Side-chain swaps in a nanobody modelled against a DUF1273 domain-containing protein

The starting design was a 120-residue nanobody (VHH), modelled with all three CDR loops and part of its framework resting on a DUF1273 domain-containing protein from a Clostridiales bacterium. Nothing was measured in the laboratory: the structures were predicted, and each effect was judged by computation. Residues are numbered sequentially along each chain, not by an antibody scheme.

Target: MEPRLVCCFTGHRSIPYKNLRKLDALLTETICALAAGGVRVFRTGGAVGFDTLAALKVLELRDKLGIELELILPCRDQTRGWSSRDKKYYDYILSACDRYHYISDTYTRDCMLERDRKLVEGCVRCVAYCKKSTGGTAYTMYYALRKGVEVINLAESV

Starting design: QVQLQESGGGLVQAGGSLRLSCAASGRTSDIDETAWFRQTPGKEREFVAAIFWGDDFTLYADSVKGRLTISRGNAKNTVSLQMNVLKPDDTAVYYCAAYDEDGYRDRFYWGQGTQVTVSS

The predicted pose of the binder on its target:
Amino acid sequence: MEPRLVCCFTGHRSIPYKNLRKLDALLTETICALAAGGVRVFRTGGAVGFDTLAALKVLELRDKLGIELELILPCRDQTRGWSSRDKKYYDYILSACDRYHYISDTYTRDCMLERDRKLVEGCVRCVAYCKKSTGGTAYTMYYALRKGVEVINLAESV
Amino acid sequence: QVQLQESGGGLVQAGGSLRLSCAASGRTSDIDETAWFRQTPGKEREFVAAIFWGDDFTLYADSVKGRLTISRGNAKNTVSLQMNVLKPDDTAVYYCAAYDEDGYRDRFYWGQGTQVTVSS
Repeated sequence: MEPRLVCCFTGHRSIPYKNLRKLDALLTETICALAAGGVRVFRTGGAVGFDTLAALKVLELRDKLGIELELILPCRDQTRGWSSRDKKYYDYILSACDRYHYISDTYTRDCMLERDRKLVEGCVRCVAYCKKSTGGTAYTMYYALRKGVEVINLAESV
Repeated sequence: QVQLQESGGGLVQAGGSLRLSCAASGRTSDIDETAWFRQTPGKEREFVAAIFWGDDFTLYADSVKGRLTISRGNAKNTVSLQMNVLKPDDTAVYYCAAYDEDGYRDRFYWGQGTQVTVSS
């Protein structure tokens, strides 16, 4: 029984329209390369933007590559106040994923950062879309670096 | 719903020190990060340092590493920026910012700024 290799995703909630085709292609290439290298489990945090794009790509490639989508979610009411479109993507991803876990039943300040730490723990890779030195994406990416998790920041290539 | 007030700015000689403070009031339970930015006329705001409330994780711009230290202040809901070995290039308006990560939209709240002037 060998432990399965895990990769997490972290990224901004807004992606400029001009970058979408390039980022989508980079995600596909990156997921394929990681799967070829033995990664079987891919984690997302349930946020809009990059998390949603990455989750949908994992689901698209799941049967071809034999990979799985795992969600590490901050709280049950994560989508409170979201648009109908974003809620539809979230609901689809949640219904289609292989596993999901909630940090908390309700929103708390601590649940967001605890979700970010849990997202990284046990991973061999972190695929990021990070352009800033502030915010939860920066926190997660630099947390991964300090824990010795190799980071691939796609924002550098788009 | 969140108000930030900076203090501690002023005039100091090169090589000197200042301690800036940022006090948050209002709906502070939603804030998970406090940061300092600075701005000189005609330039964009520049990131200086950040601290995350959950575990005191800190980040620094390369330009200030080793000279500036962000930490929790002594008073409730305060953050300090200790500024040592100040240089004329550190002259700027320093802004405190608070970040509310609710999982959907980034929300920054900004203070009004405090002037730091370093004379040679």

The binder's CDR2 lay across two target helices, with F52 against target L113, G135 and Y139, D55 in a salt bridge with target R117, and F57 among target Y139, Y142, Y143 and R146. In CDR3, E101 and D106 paired with target R13, while Y104 reached target V48, W82, S83 and D86. CDR1 met target R109, and its E33 joined framework F37 and F47 around target T134.

(1) The first candidate swapped G to L at position 54, in CDR2. Relative to the starting design, this made the nanobody a far better predicted binder. The glycine had only grazed target L113, whereas the leucine lay against D110, L113 and E114 on the target helix, and binder D32 also came into contact with L113. The nonpolar side chain probably covered a surface that glycine had left open. L54 was carried forward.

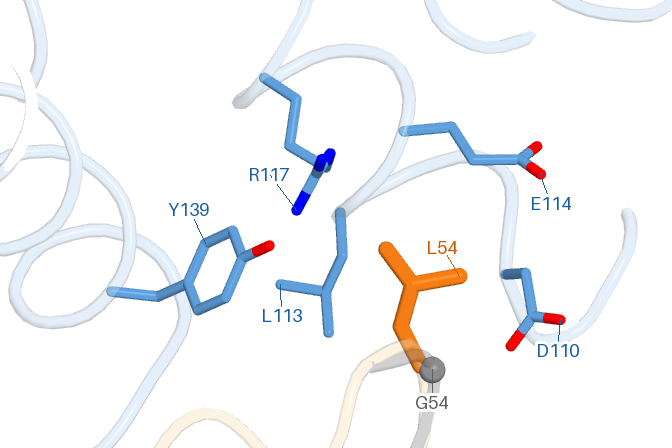
G to L at binder position 54 beside target D110, L113 and E114, with the old side chain in gray, the new one in orange and target residues in blue. Each close-up shows one of several predicted models, with close polar atoms joined by dashes; a bond that most other predictions lack is treated as absent in the text.

(2) With D to Q at position 30 and E to R at position 33, both in CDR1, the binder was predicted to fall far short of the best design so far. It could no longer be placed reliably on the target. Binder D30 had been at the margin, near target Y107 and R109, but E33 had rested on target T134 and hydrogen-bonded to the G135 backbone. A longer, positive arginine would be unlikely to keep that bond, although the two swaps were not separated. Neither was kept.

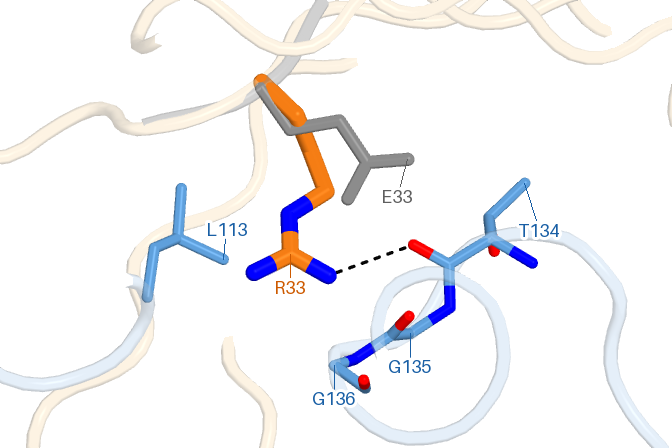
E to R at binder position 33, near target T134, G135 and G136.

(3) The next candidate combined F to L at position 52, in CDR2, with Y to R at position 99, in CDR3. Its predicted binding was severely impaired, and its placement was uncertain. Binder F52 had covered target L113, G135 and Y139, and binder Y99 had lain over target T134 and G135, hydrogen-bonding to T134. The swaps took two aromatic rings away from the same target loop, and either loss may have been responsible. Both were discarded.

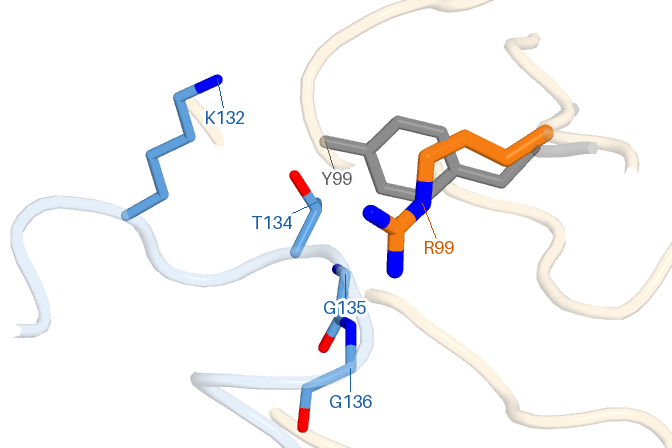
Y to R at binder position 99, overlaid on the earlier design's pose, with target K132, T134, G135 and G136.

(4) Relative to the best design so far, D to S at position 55 in CDR2 and Y to W at position 104 in CDR3 made a much poorer predicted binder. No dependable arrangement of the complex emerged. Binder D55 had formed a salt bridge with target R117 and a hydrogen bond with Y139, while binder Y104 had sat against target V48 and W82 and bonded to D86 and the S83 backbone. Serine lacks the charge, and tryptophan is bulkier and lacks the hydroxyl, so both sites may have suffered. The swaps were dropped.

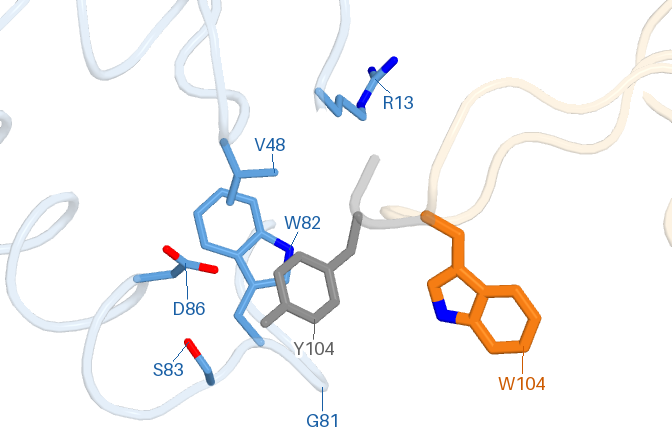
Y to W at binder position 104, among target V48, W82, S83 and D86.

(5) With D to I at position 32 in CDR1 and F to Y at position 52 in CDR2, the binder was predicted to outperform the best design so far. Binder D32 had touched target L113, and the isoleucine reached both L113 and R109. The tyrosine retained the ring's contacts with target L113, G135 and Y139 and added a hydrogen bond to the G135 backbone. A nonpolar neighbor for L113 and the new bond could each have helped. Both swaps were carried forward.

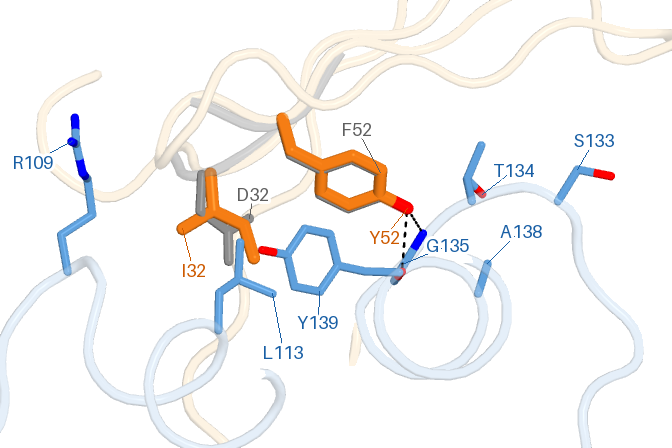
F to Y at binder position 52 and D to I at position 32, with target R109, L113, G135 and Y139.

(6) The candidate with D to N at position 55 and E to W at position 101, in CDR3, was greatly impaired in predicted binding. Its position on the target was unresolved. Binder D55 had paired with target R117, and binder E101 had paired with target R13 while touching M112. Neither neutral replacement can form a salt bridge, which may explain the result, and tryptophan may also have been too large. Neither swap was retained.

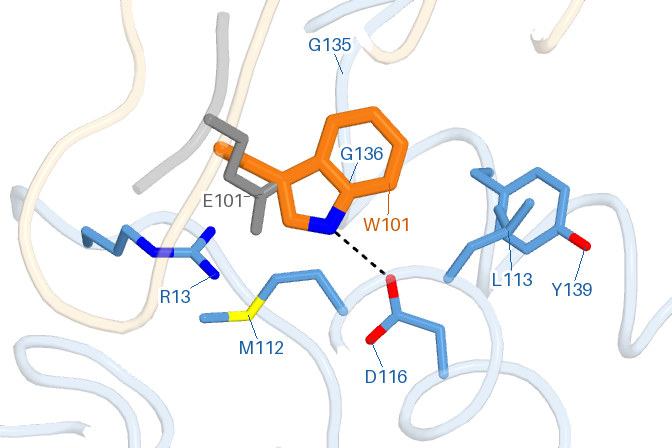
E to W at binder position 101, near target R13, M112 and L113.

(7) Swapping I to W at position 31 in CDR1 and L to M at position 59 in CDR2 made the nanobody a far poorer predicted binder than the best design so far. Either residue at position 31 merely brushed target R109. Binder L59 had rested on target Y142, but the methionine only skimmed target S133, T134 and A138, and binder F57 lost contact with target Y143. This suggested a looser hold on the tyrosine-rich helix, though the contacts did not fully explain so large a drop. Both swaps were set aside.

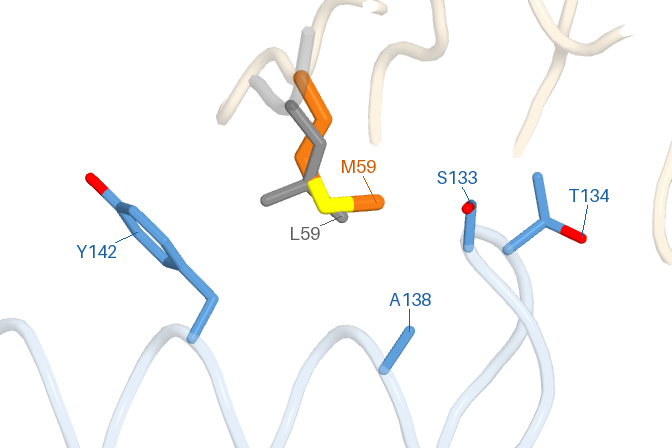
L to M at binder position 59, with target S133, T134, A138 and Y142.

(8) With A to I at position 50 and L to R at position 54, both in CDR2, the binder was predicted to underperform the best design so far by a wide margin. The isoleucine met target T134 more fully than alanine had. The arginine formed a salt bridge with target D110, but left E114 and came close to the like charge of target R109. Binder D55 gained a salt bridge with target R146, while binder Y52 lost its contacts with target L113 and G135, including the hydrogen bond. The new salt bridges apparently did not make up for the disturbance around Y52, which either swap could have caused. Neither was kept.

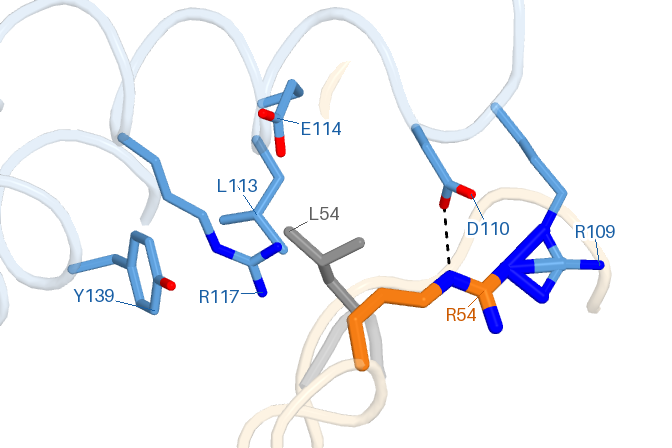
L to R at binder position 54, with target R109, D110, L113 and E114.

(9) This candidate carried E to D at position 101 and D to E at position 106, both in CDR3, and its predicted binding was improved. The shorter D101 kept the salt bridge with target R13 and the contact with M112, and its backbone bonded to target Y107. Position 106 gave up its salt bridge with R13, and binder G103 lost a backbone bond to the same residue, while binder Y99 gained a hydrogen bond to the target G136 backbone. The loop may have settled more favorably, but these mixed changes did not single out a cause. Both swaps were carried forward.

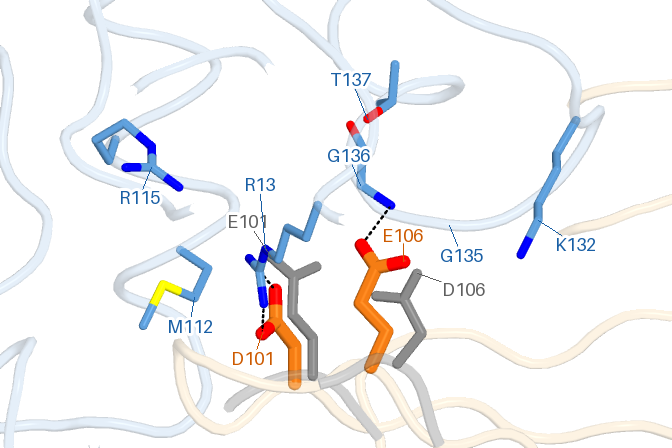
E to D at binder position 101 and D to E at position 106, near target R13, M112 and G136.

(10) Relative to the best design so far, D to S at position 102 in CDR3 made a poorer predicted binder. The aspartate had been only lightly in touch with target Y107 and M112. The serine lay against Y107, binder D30 gained a hydrogen bond to that residue, and binder G103 regained its bond to target R13. However, binder D101 lost its backbone bond to Y107, and binder Y104 moved off target G81. The aspartate may have helped to shape CDR3, but the contacts gave no clear answer. D102 was retained.

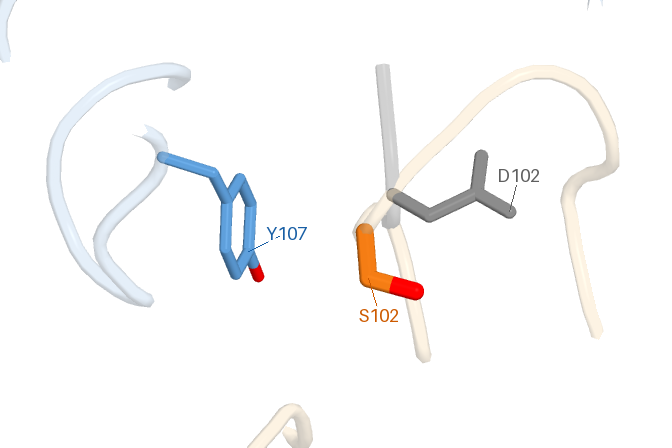
D to S at binder position 102, beside target Y107.

(11) With L to D at position 59 and R to Q at position 105, in CDR3, the binder was expected to underperform the best design so far. Position 105 stayed at the fringe of target R13. The aspartate still touched target Y142, as leucine had, but binder F57 lost target Y143 and binder T58 lost its backbone bond to target R146. Both replacements of L59 thus coincided with F57 leaving Y143, suggesting that leucine helped to seat this stretch, although each came with a second swap. The candidate was discarded.

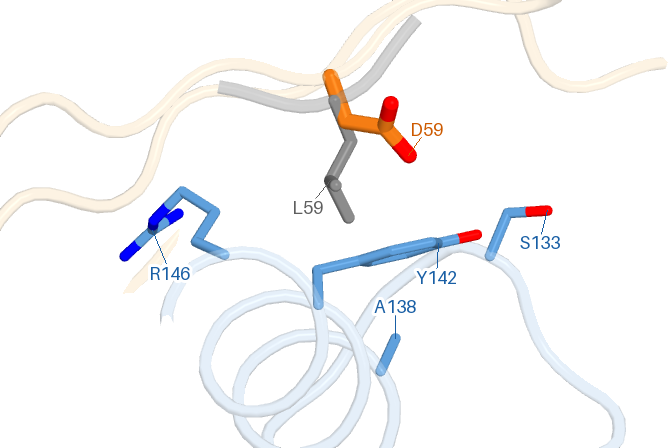
L to D at binder position 59, with target A138, Y142 and R146.

(12) The candidate with T to E at position 58, in CDR2, was essentially unchanged in predicted binding. Both residues hydrogen-bonded to target R146 through their backbone, which probably explains why the side chain mattered little. T58 stayed.

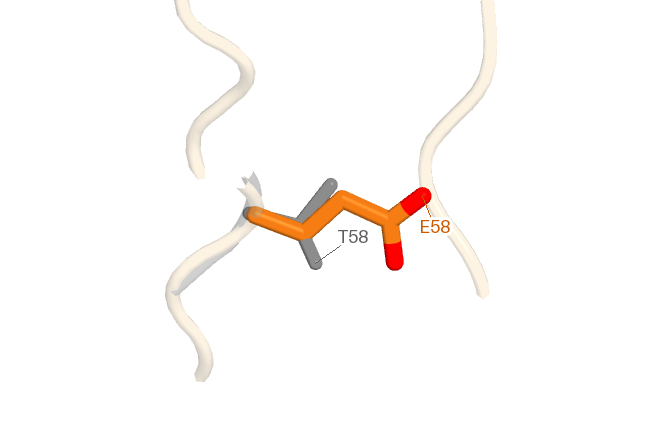
T to E at binder position 58, with no target residue close enough to be drawn.

(13) Swapping D to E at position 55 made the nanobody a poorer predicted binder than the best design so far. The glutamate kept the salt bridge with target R117 but neither touched nor bonded to target Y139. Binder L54 also left target D110, although binder W53 gained contacts with target R109 and D110, and binder E106 with target R13. Since the charge was preserved, the extra methylene probably spoiled a geometry in which aspartate served both R117 and Y139. D55 was retained.

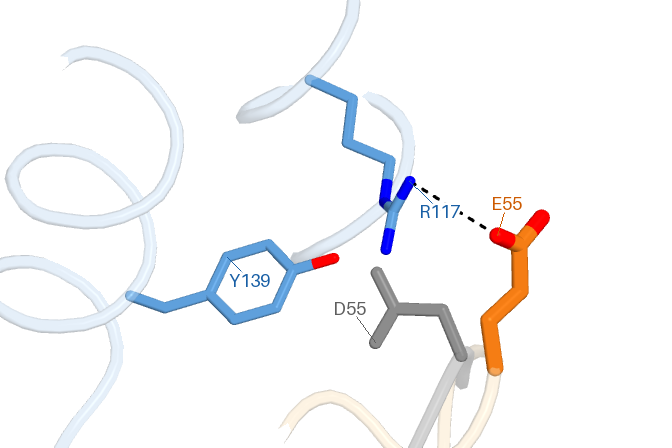
D to E at binder position 55, with target R117 and Y139.

(14) With G to Y at position 103 and F to K at position 108, both in CDR3, the binder was predicted to roughly match the best design so far. Where glycine had made only glancing contact, the tyrosine reached target P74, C75, Q78, Y107, C111 and M112 and bonded to the backbone of T108 and M112. The lysine gave up the phenylalanine's contact with target T134. Binder Y99 shifted from target G135 and G136 to T134, and binder I32 left target L113. Gains and losses may have cancelled, and neither swap was carried forward.

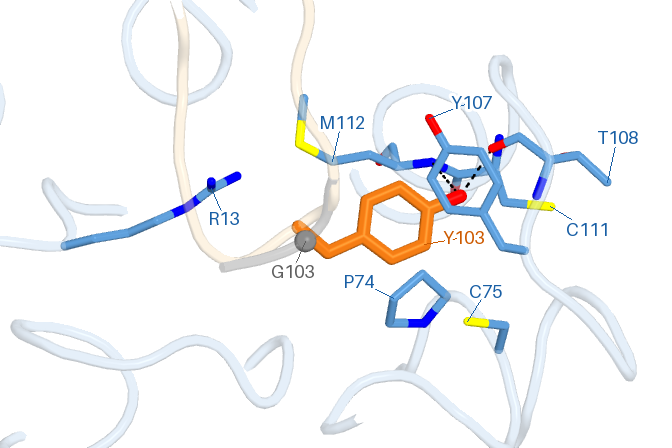
G to Y at binder position 103, among target P74, C75, Y107, C111 and M112.

(15) The candidate with L to Y at position 54 and D back to E at position 101 was impaired in predicted binding. The tyrosine kept the leucine's target partners and added R117, and the glutamate made the same contacts as the aspartate. The only contact lost was the bond from binder Y99 to the target G136 backbone, which had appeared along with D101. Candidate 14 had also lacked that bond without falling behind, so the contacts left the decline largely unexplained. Both swaps were dropped.

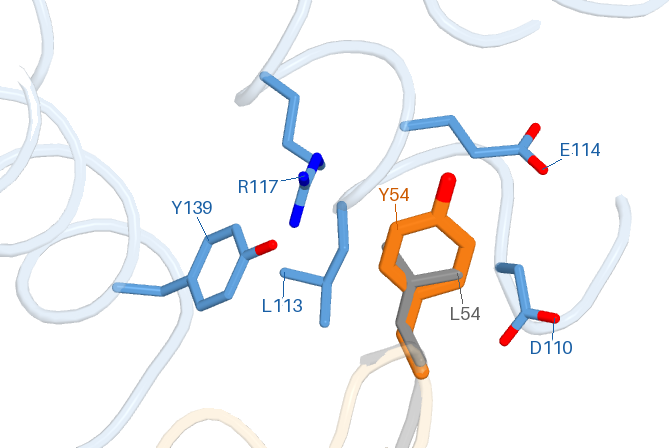
L to Y at binder position 54, with target D110, L113, E114 and R117.

The best design overall was candidate 9, which differed from the start at I32, Y52, L54, D101 and E106. It was predicted to bind far better than the starting design, with a confidently modelled interface.

Final design: QVQLQESGGGLVQAGGSLRLSCAASGRTSDIIETAWFRQTPGKEREFVAAIYWLDDFTLYADSVKGRLTISRGNAKNTVSLQMNVLKPDDTAVYYCAAYDDDGYRERFYWGQGTQVTVSS

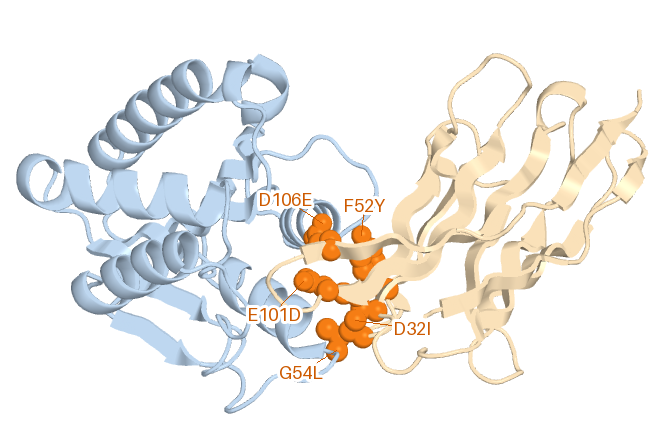
The whole final complex, with the target in pale blue, the binder in pale orange and the side chains that differ from the start as orange spheres.

For this target, the predictions favored nonpolar cover around its L113. The clearest case was leucine at binder position 54, supported by isoleucine at 32 and tyrosine at 52, which were introduced together. They also favored short acids facing the target's arginines: aspartate at binder position 55 for R117 and Y139 and, less certainly, aspartate at 101 for R13. Aspartate was preferred to serine at 102 as well. The rest of the modelled interface was carried by binder E33, F37, F47, Y99 and F108 at the target's S133 to G136 loop, binder F57 and L59 on the tyrosine-rich helix, and binder Y104 between target W82 and D86. Position 58 tolerated glutamate.

The predictions argued against lengthening D55. With the caveat that the swaps came in pairs, they also disfavored removing the acids at binder positions 33, 55 and 101, replacing the rings at 52 and 99 with non-aromatic side chains, enlarging Y104, exchanging L59, and putting arginine or tyrosine at 54. Added contacts or salt bridges did not in themselves improve predicted binding, particularly when neighboring binder residues lost their hold.